# Substitutions in a nanobody against a bacterial CENP-V/GFA domain-containing protein

The target was a bacterial CENP-V/GFA domain-containing protein, with the sequence: MIHGSCLCKEVTFTINGNLHSGRYCHCDNCRKFSGTSPAAWAMAQTSDFVIQSANNSVSKFNSGRGLRCFCAHCGSPLWFESLEYPNTIAIPLGVLDHGYIPPLKMHIWTQSRPTWCAIYDELPQHKTYP

The starting binder was a nanobody (VHH): EVQLVESGGGLVQPGRSLTLSCAASGFTVSDSIMGWYRQAPGKQRELVALIIDGKIFYADSVKGRFTISRDNAKNSIYLQMNSLRPEDTALYYCAKIDFPSRTTSELRKVYWGQGTQVTVSS

Co-folded model of the target and the binder:
Amino acid sequence: MIHGSCLCKEVTFTINGNLHSGRYCHCDNCRKFSGTSPAAWAMAQTSDFVIQSANNSVSKFNSGRGLRCFCAHCGSPLWFESLEYPNTIAIPLGVLDHGYIPPLKMHIWTQSRPTWCAIYDELPQHKTYP
Amino acid sequence: EVQLVESGGGLVQPGRSLTLSCAASGFTVSDSIMGWYRQAPGKQRELVALIIDGKIFYADSVKGRFTISRDNAKNSIYLQMNSLRPEDTALYYCAKIDFPSRTTSELRKVYWGQGTQVTVSS
């Protein structure tokens, strides 16, 4: 069982399954939402994803291709509800609690990579998607 | 009750065209986020085209070939598929997407039709 939380702990979640499709995304939307580049994400099945927020501290921003979800109290980015892949939830690896890190397999959207964000690994690189 | 009924699928040769239709009942398509999705064997269901807040989005693989449209009088959406390729072979689904309130922890809900098969082969 995989656990994640925001900085202030008012929003927590569990994933009752594996994460898959781990990747570094260099796109502008990920950079603006996370405040960094690259953003490291992995995917969960929506049916495995359970949210706990007793004070209803989840807030959602419609970015056009999905909902960017964050803690309304502390601002931590928490997950993305994709309209492109409606049965999956994208999870930033940085909000996962200790003990589980899925393999990161590639870089996507490298055409939008900022000059201050060099790539030093040998993972496959894709200008947009594979 | 939300109901979505797709039609217009079939077997076609590469380079040909098809039009898919989705008749909706139990809600008003003009007030809703509507889309077409497809699922090829062994792959996850993926977006083809979406109407959201008056804007239209297409998957990169179909841009310039497919056109989504809406007929509010018939409470229907359509997908015009031109220049079909074998890679377009899939079960095509009409979808209604509900976004929950911005302050709720509820996940988005997607209502699906039963799908209509499109097969592109020589």

Residues are numbered sequentially along each chain, not by an antibody scheme. All structures and effects were computed, and none was measured experimentally.

The site comprised target strands bearing Phe49, Ile51, Val58, Lys60, Leu67, Glu81 and Ile89, together with nearby loops, including one from Leu83 to Asn87. The nanobody laid its third complementarity-determining region (CDR3) along the strands and its framework against that loop. Each mutant was compared with its parent, the best design up to that point.

## L50H

L50H, in CDR2, left predicted binding about the same. Leucine had rested against target Leu83, whereas histidine hydrogen-bonded to the backbone of target Gly64. Among other shifts, binder Asp60 formed a salt bridge with target Arg65. Gains and losses may have balanced, and the parent was kept.

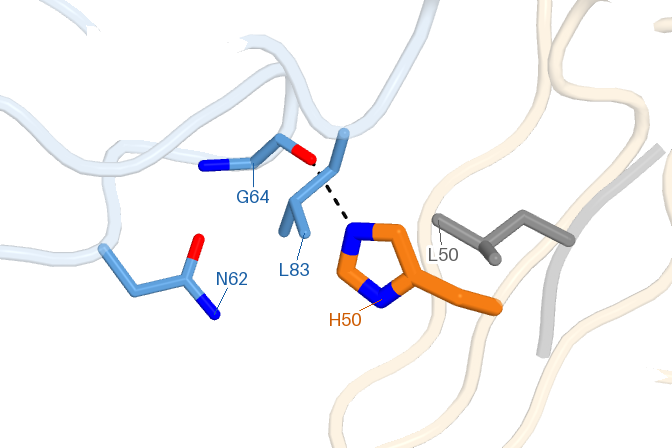
L50H near target Asn62, Gly64 and Leu83, with the old side chain in gray, the new one in orange and target residues in blue. In every panel, a dashed line is a polar contact in that particular model; the text goes by what most predictions agree on, which may be fewer bonds.

## E106L

E106L, in CDR3, was computed to be neutral. The backbone hydrogen bond from this position to target Lys60 was lost, and leucine only grazed that residue. The glutamate therefore seemed dispensable, although it stayed in the parent.

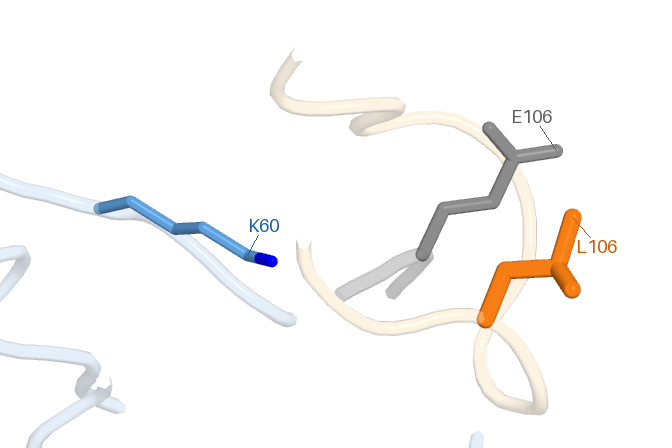
E106L beside target Lys60.

## R108L

The CDR3 mutant R108L was predicted to bind better and became the parent. Arginine had contacted target Glu81 and Pro86 and hydrogen-bonded to the target backbone at Ser82, Tyr85, Pro86 and Thr88. Leucine retained only the packing and backbone hydrogen bond with Glu81. Meanwhile, binder Val110 settled against target Pro86 and binder Pro100 against target Lys60, while binder Ser105 left target Val58.

A charged group must shed water to enter an interface, and arginine's hydrogen bonds may not have repaid that cost.

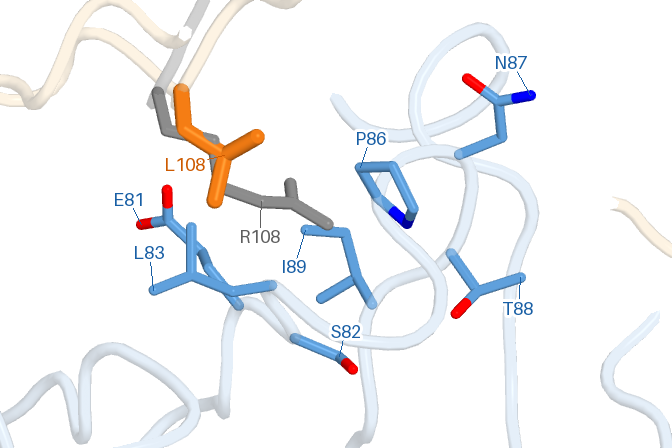
R108L with target Glu81, Ser82, Pro86, Thr88 and their neighbors.

## T103Y

T103Y performed on a par with its parent in silico and was not adopted. This CDR3 position lost a backbone hydrogen bond to target Asn56, and the tyrosine merely brushed target Val58 and Ser59. The larger side chain apparently found little surface to cover.

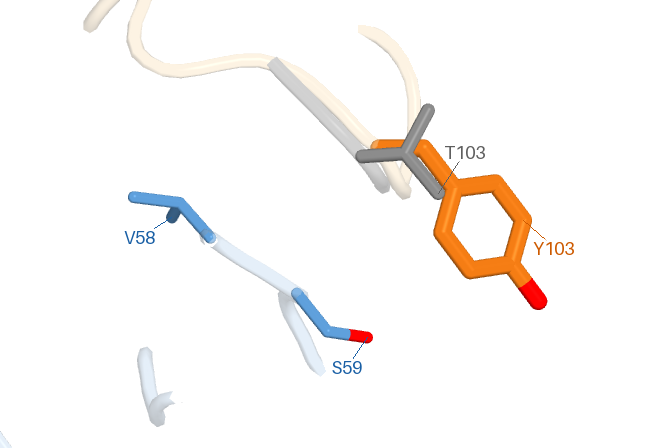
T103Y near target Val58 and Ser59.

## F99Q

F99Q, also in CDR3, made little difference to predicted binding. Phenylalanine had lain against target Asn62, Leu67 and Leu83, while glutamine made no lasting contact, and some packing elsewhere in CDR3 was lost. Binder Leu108, however, now reached target Leu67 and Leu83, perhaps compensating for the missing ring. The parent was unchanged.

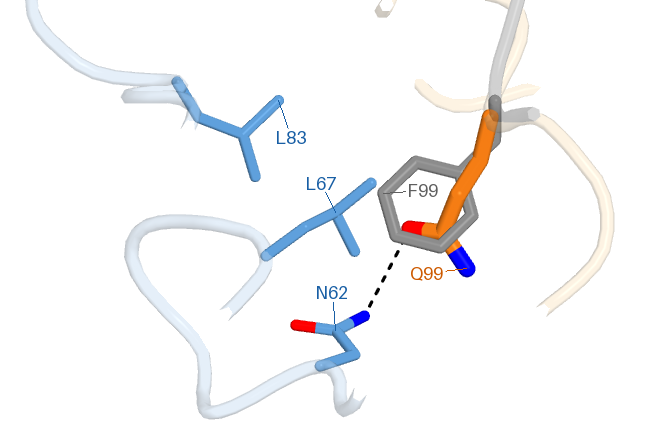
F99Q with target Asn62, Leu67 and Leu83.

## F57I/T103Y/T104S

The mutant F57I/T103Y/T104S outperformed its parent in silico, and all three substitutions were carried forward. In CDR2, Ile57 lightly touched target Gly64 and Arg65, where phenylalanine had made no stable contact. In CDR3, Tyr103 again lost the backbone hydrogen bond to target Asn56, but Ser104 gained one to target Lys60, and binder Ser105 returned to target Val58.

Serine lacks threonine's β-branch and may have let the loop sit more comfortably. T103Y alone had been neutral, but neither of the other substitutions was tested singly, so the gain could be assigned only to the set.

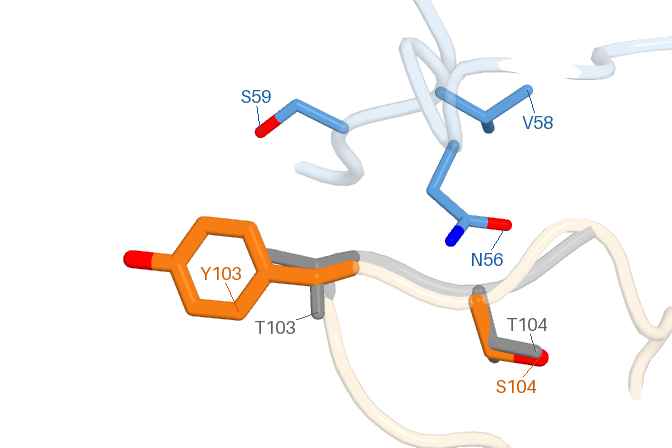
T103Y and T104S near target Asn56, Val58 and Ser59.

## P100E

P100E was computed to be unfavorable, so proline remained at this CDR3 position. It had fitted against target Lys60 and Leu67, whereas glutamate scarcely reached Lys60 and formed no salt bridge with it. New contacts from binder residues 103 to 105 did not make up the difference. Proline probably supplied both a compact nonpolar surface and a useful restraint on the loop.

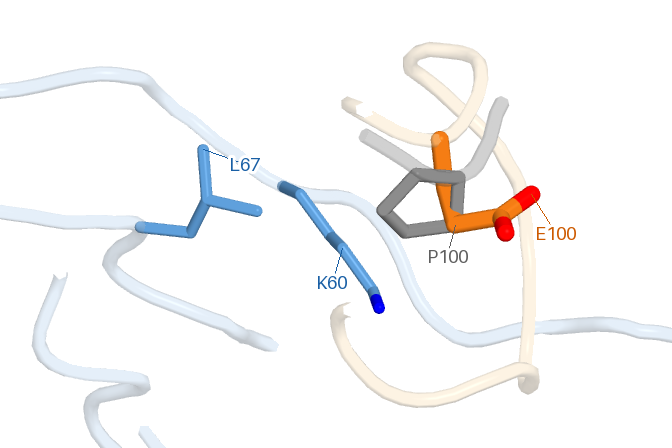
P100E beside target Lys60 and Leu67.

## S101Y/S105L/V110M

The CDR3 mutant S101Y/S105L/V110M was predicted to bind worse and was set aside. Tyr101 lost serine's faint contact with target Lys60. Leu105 extended its packing from target Val58 to Ser53 and Asn56, and Met110 met target Pro86 as valine had. Target Leu83 gained contact with binder Leu108 but lost it with binder Leu50. All three side chains had grown, which may have displaced the loop, but the contacts identified no single cause.

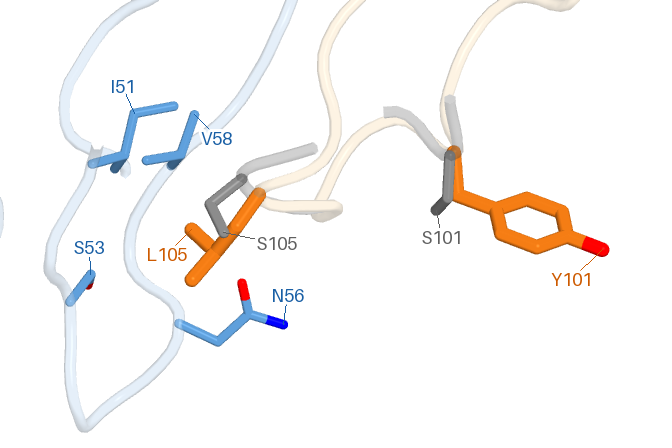
S105L and S101Y with target Ile51, Ser53, Asn56 and Val58.

## F99L

F99L was computed to be favorable and gave the next parent. Phenylalanine had pressed against target Leu67 and Leu83, whereas leucine only skimmed these residues and Asn62. The contacts alone did not explain the improvement. Given the neutral result with glutamine, one possibility is that a smaller side chain eased the fit but gave a net benefit only if it remained nonpolar.

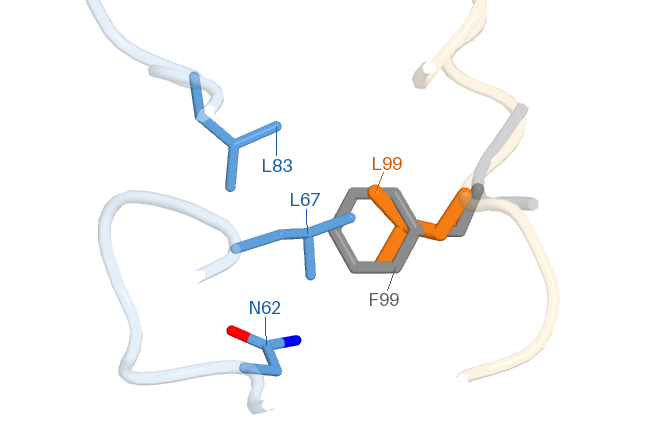
F99L with target Asn62, Leu67 and Leu83.

## Y58V

With Y58V, in CDR2, predicted binding was essentially unchanged, and the parent was retained. Tyrosine had made only glancing contact with target Arg65, and valine had no persistent partner. Such tolerance was consistent with a position at the rim of the interface.

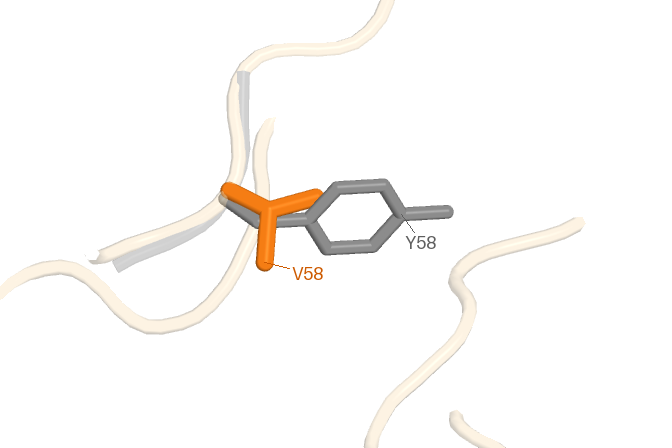
Y58V, with no target residue close enough to be drawn.

## S104E

S104E underperformed in silico and was dropped. In this parent, Ser104 of CDR3 sat loosely against target Asn56, Val58 and Lys60, and glutamate kept only marginal contact with the last two. So small a change in contacts offered no clear explanation. A longer, charged side chain may have suited the loop poorly, and, as with P100E, no salt bridge to Lys60 appeared.

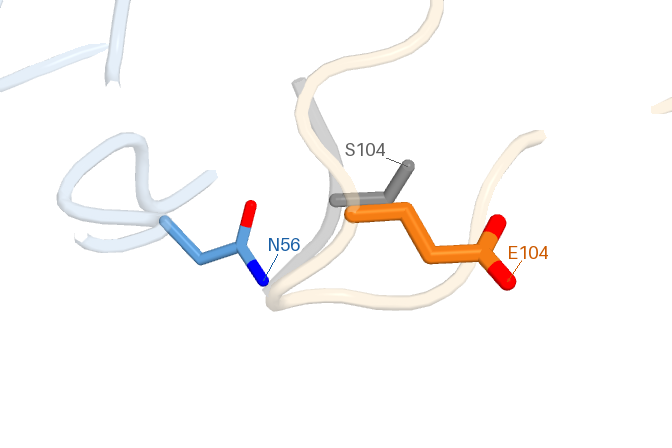
S104E near target Asn56.

## Y103T/E106S/L108R

The CDR3 combination Y103T/E106S/L108R was predicted to bind worse, leaving the parent in place. Thr103 and Ser106 preserved the backbone hydrogen bonds to target Asn56 and Lys60, respectively. Arg108 rebuilt its network with the target backbone and also bonded to target Thr46. However, binder Leu107 lost contact with target Ile89, as did binder Val110 with target Pro86. The result agreed with the earlier preference for leucine over arginine, although the other substitutions could have contributed.

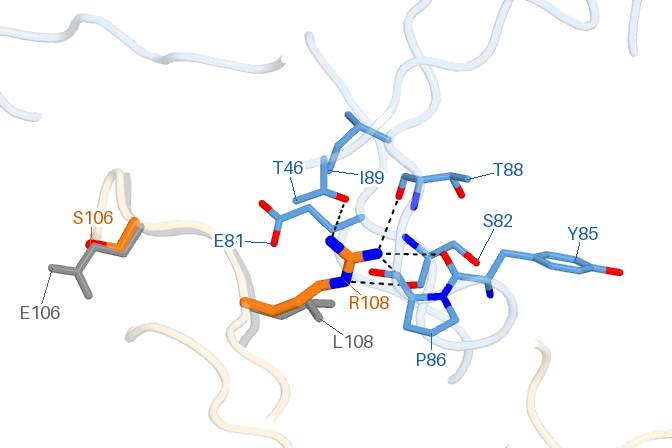
L108R and E106S with target Thr46, Glu81, Ser82, Tyr85, Pro86, Thr88 and Ile89.

## L108H

L108H roughly matched the parent in silico, and leucine was kept. Histidine preserved the packing and backbone bond with target Glu81, and added hydrogen bonds to Glu81 and to the backbone of target Pro86. Binder Leu107 and Val110 again parted from target Ile89 and Pro86. Since histidine was tolerated despite these same losses, arginine's disadvantage more likely lay in its length or charge than in polarity alone.

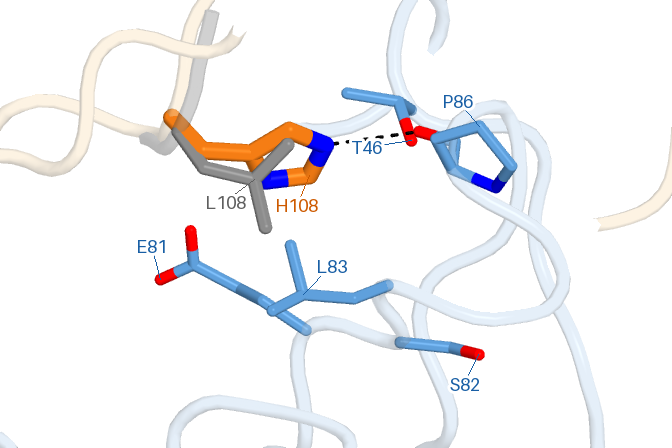
L108H with target Thr46, Glu81, Ser82, Leu83 and Pro86.

## I57D/I97L/Y103R

I57D/I97L/Y103R was computed to be neutral and was not carried forward. In CDR2, Asp57 replaced isoleucine's light touch on target Arg65 with a salt bridge. In CDR3, Arg103 hydrogen-bonded to the backbone of target Asn56 and added packing against Asn56, Ser59 and Ala72. Binder residues 97 and 50, however, both loosened their hold on target Leu83, while binder Leu108 shifted its packing there from target Glu81. The new polar contacts may simply have offset weaker packing.

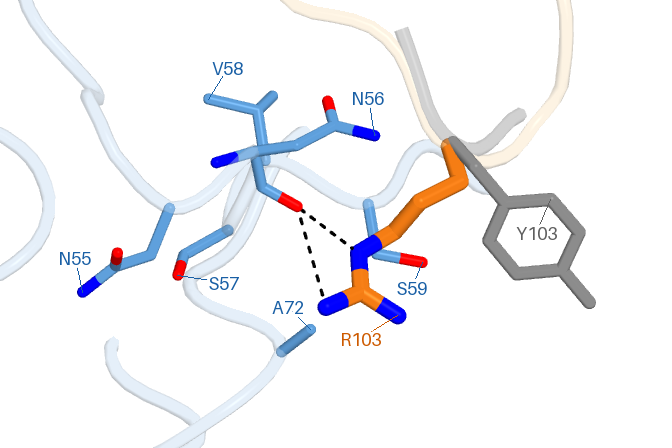
Y103R with target Asn55 through Ser59 and Ala72.

## I57M/L99Y/S104V

I57M/L99Y/S104V was predicted to bind far worse and was rejected. Met57 in CDR2 and Val104 in CDR3 made only slight contacts, like the residues they replaced. Tyr99 engaged the target more closely than leucine had, lying against Asn62 and Leu67 and hydrogen-bonding to Asn62. These contacts did not account for so large a loss. An aromatic ring at binder position 99 or a β-branch at 104 may have strained the loop, but the effects could not be separated.

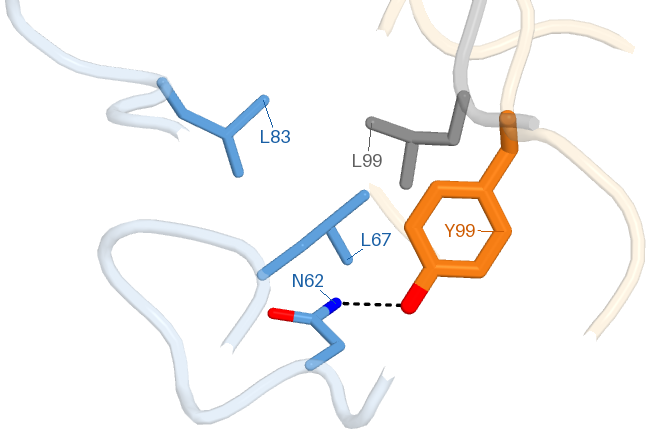
L99Y with target Asn62, Leu67 and Leu83.

## F57I/F99L/T103Y/T104S/R108L

The best design overall was the parent established by F99L, which carried these five substitutions and was predicted to bind far better than the starting nanobody.

Its sequence was: EVQLVESGGGLVQPGRSLTLSCAASGFTVSDSIMGWYRQAPGKQRELVALIIDGKIIYADSVKGRFTISRDNAKNSIYLQMNSLRPEDTALYYCAKIDLPSRYSSELLKVYWGQGTQVTVSS

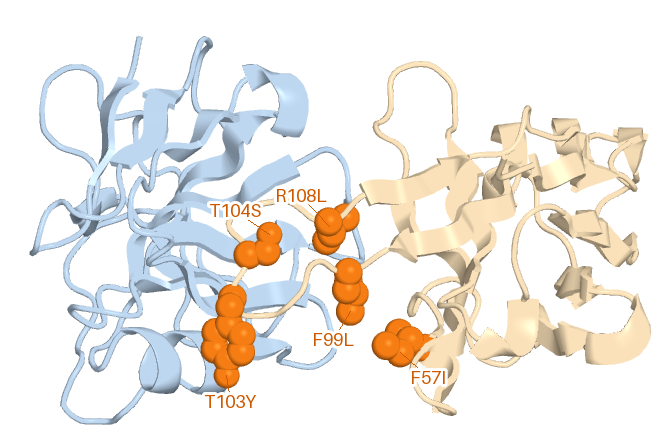
The final complex, with the target in pale blue, the binder in pale orange and the side chains that differ from the start as orange spheres.

## What the target wants from a binder

In the confidently modelled final interface, binder Tyr37, Gln44, Glu46, Leu47, Leu50, Ile97, Val110 and Trp112 surrounded the target loop from Leu83 to Pro86. CDR3 supplied backbone hydrogen bonds from Arg102 and Glu106 to target Lys60, from Tyr103 to target Asn56, and from Leu108 to target Glu81. Binder Leu107 nestled among target Phe49, Ile51, Glu81 and Ile89. That largely nonpolar patch appeared to suit leucine, although Leu107, Arg102 and the framework were never varied.

The predictions favor preserving these contacts with modestly sized side chains in CDR3: leucine at 99, proline at 100, serine at 104, and leucine or histidine at 108. They allow more latitude at binder positions 50, 58, 103 and 106. They disfavor arginine at 108, glutamate at 100 or 104, the joint enlargement of 101, 105 and 110, and especially the combination I57M/L99Y/S104V. At this site, extra hydrogen bonds and salt bridges were not enough by themselves to improve predicted binding.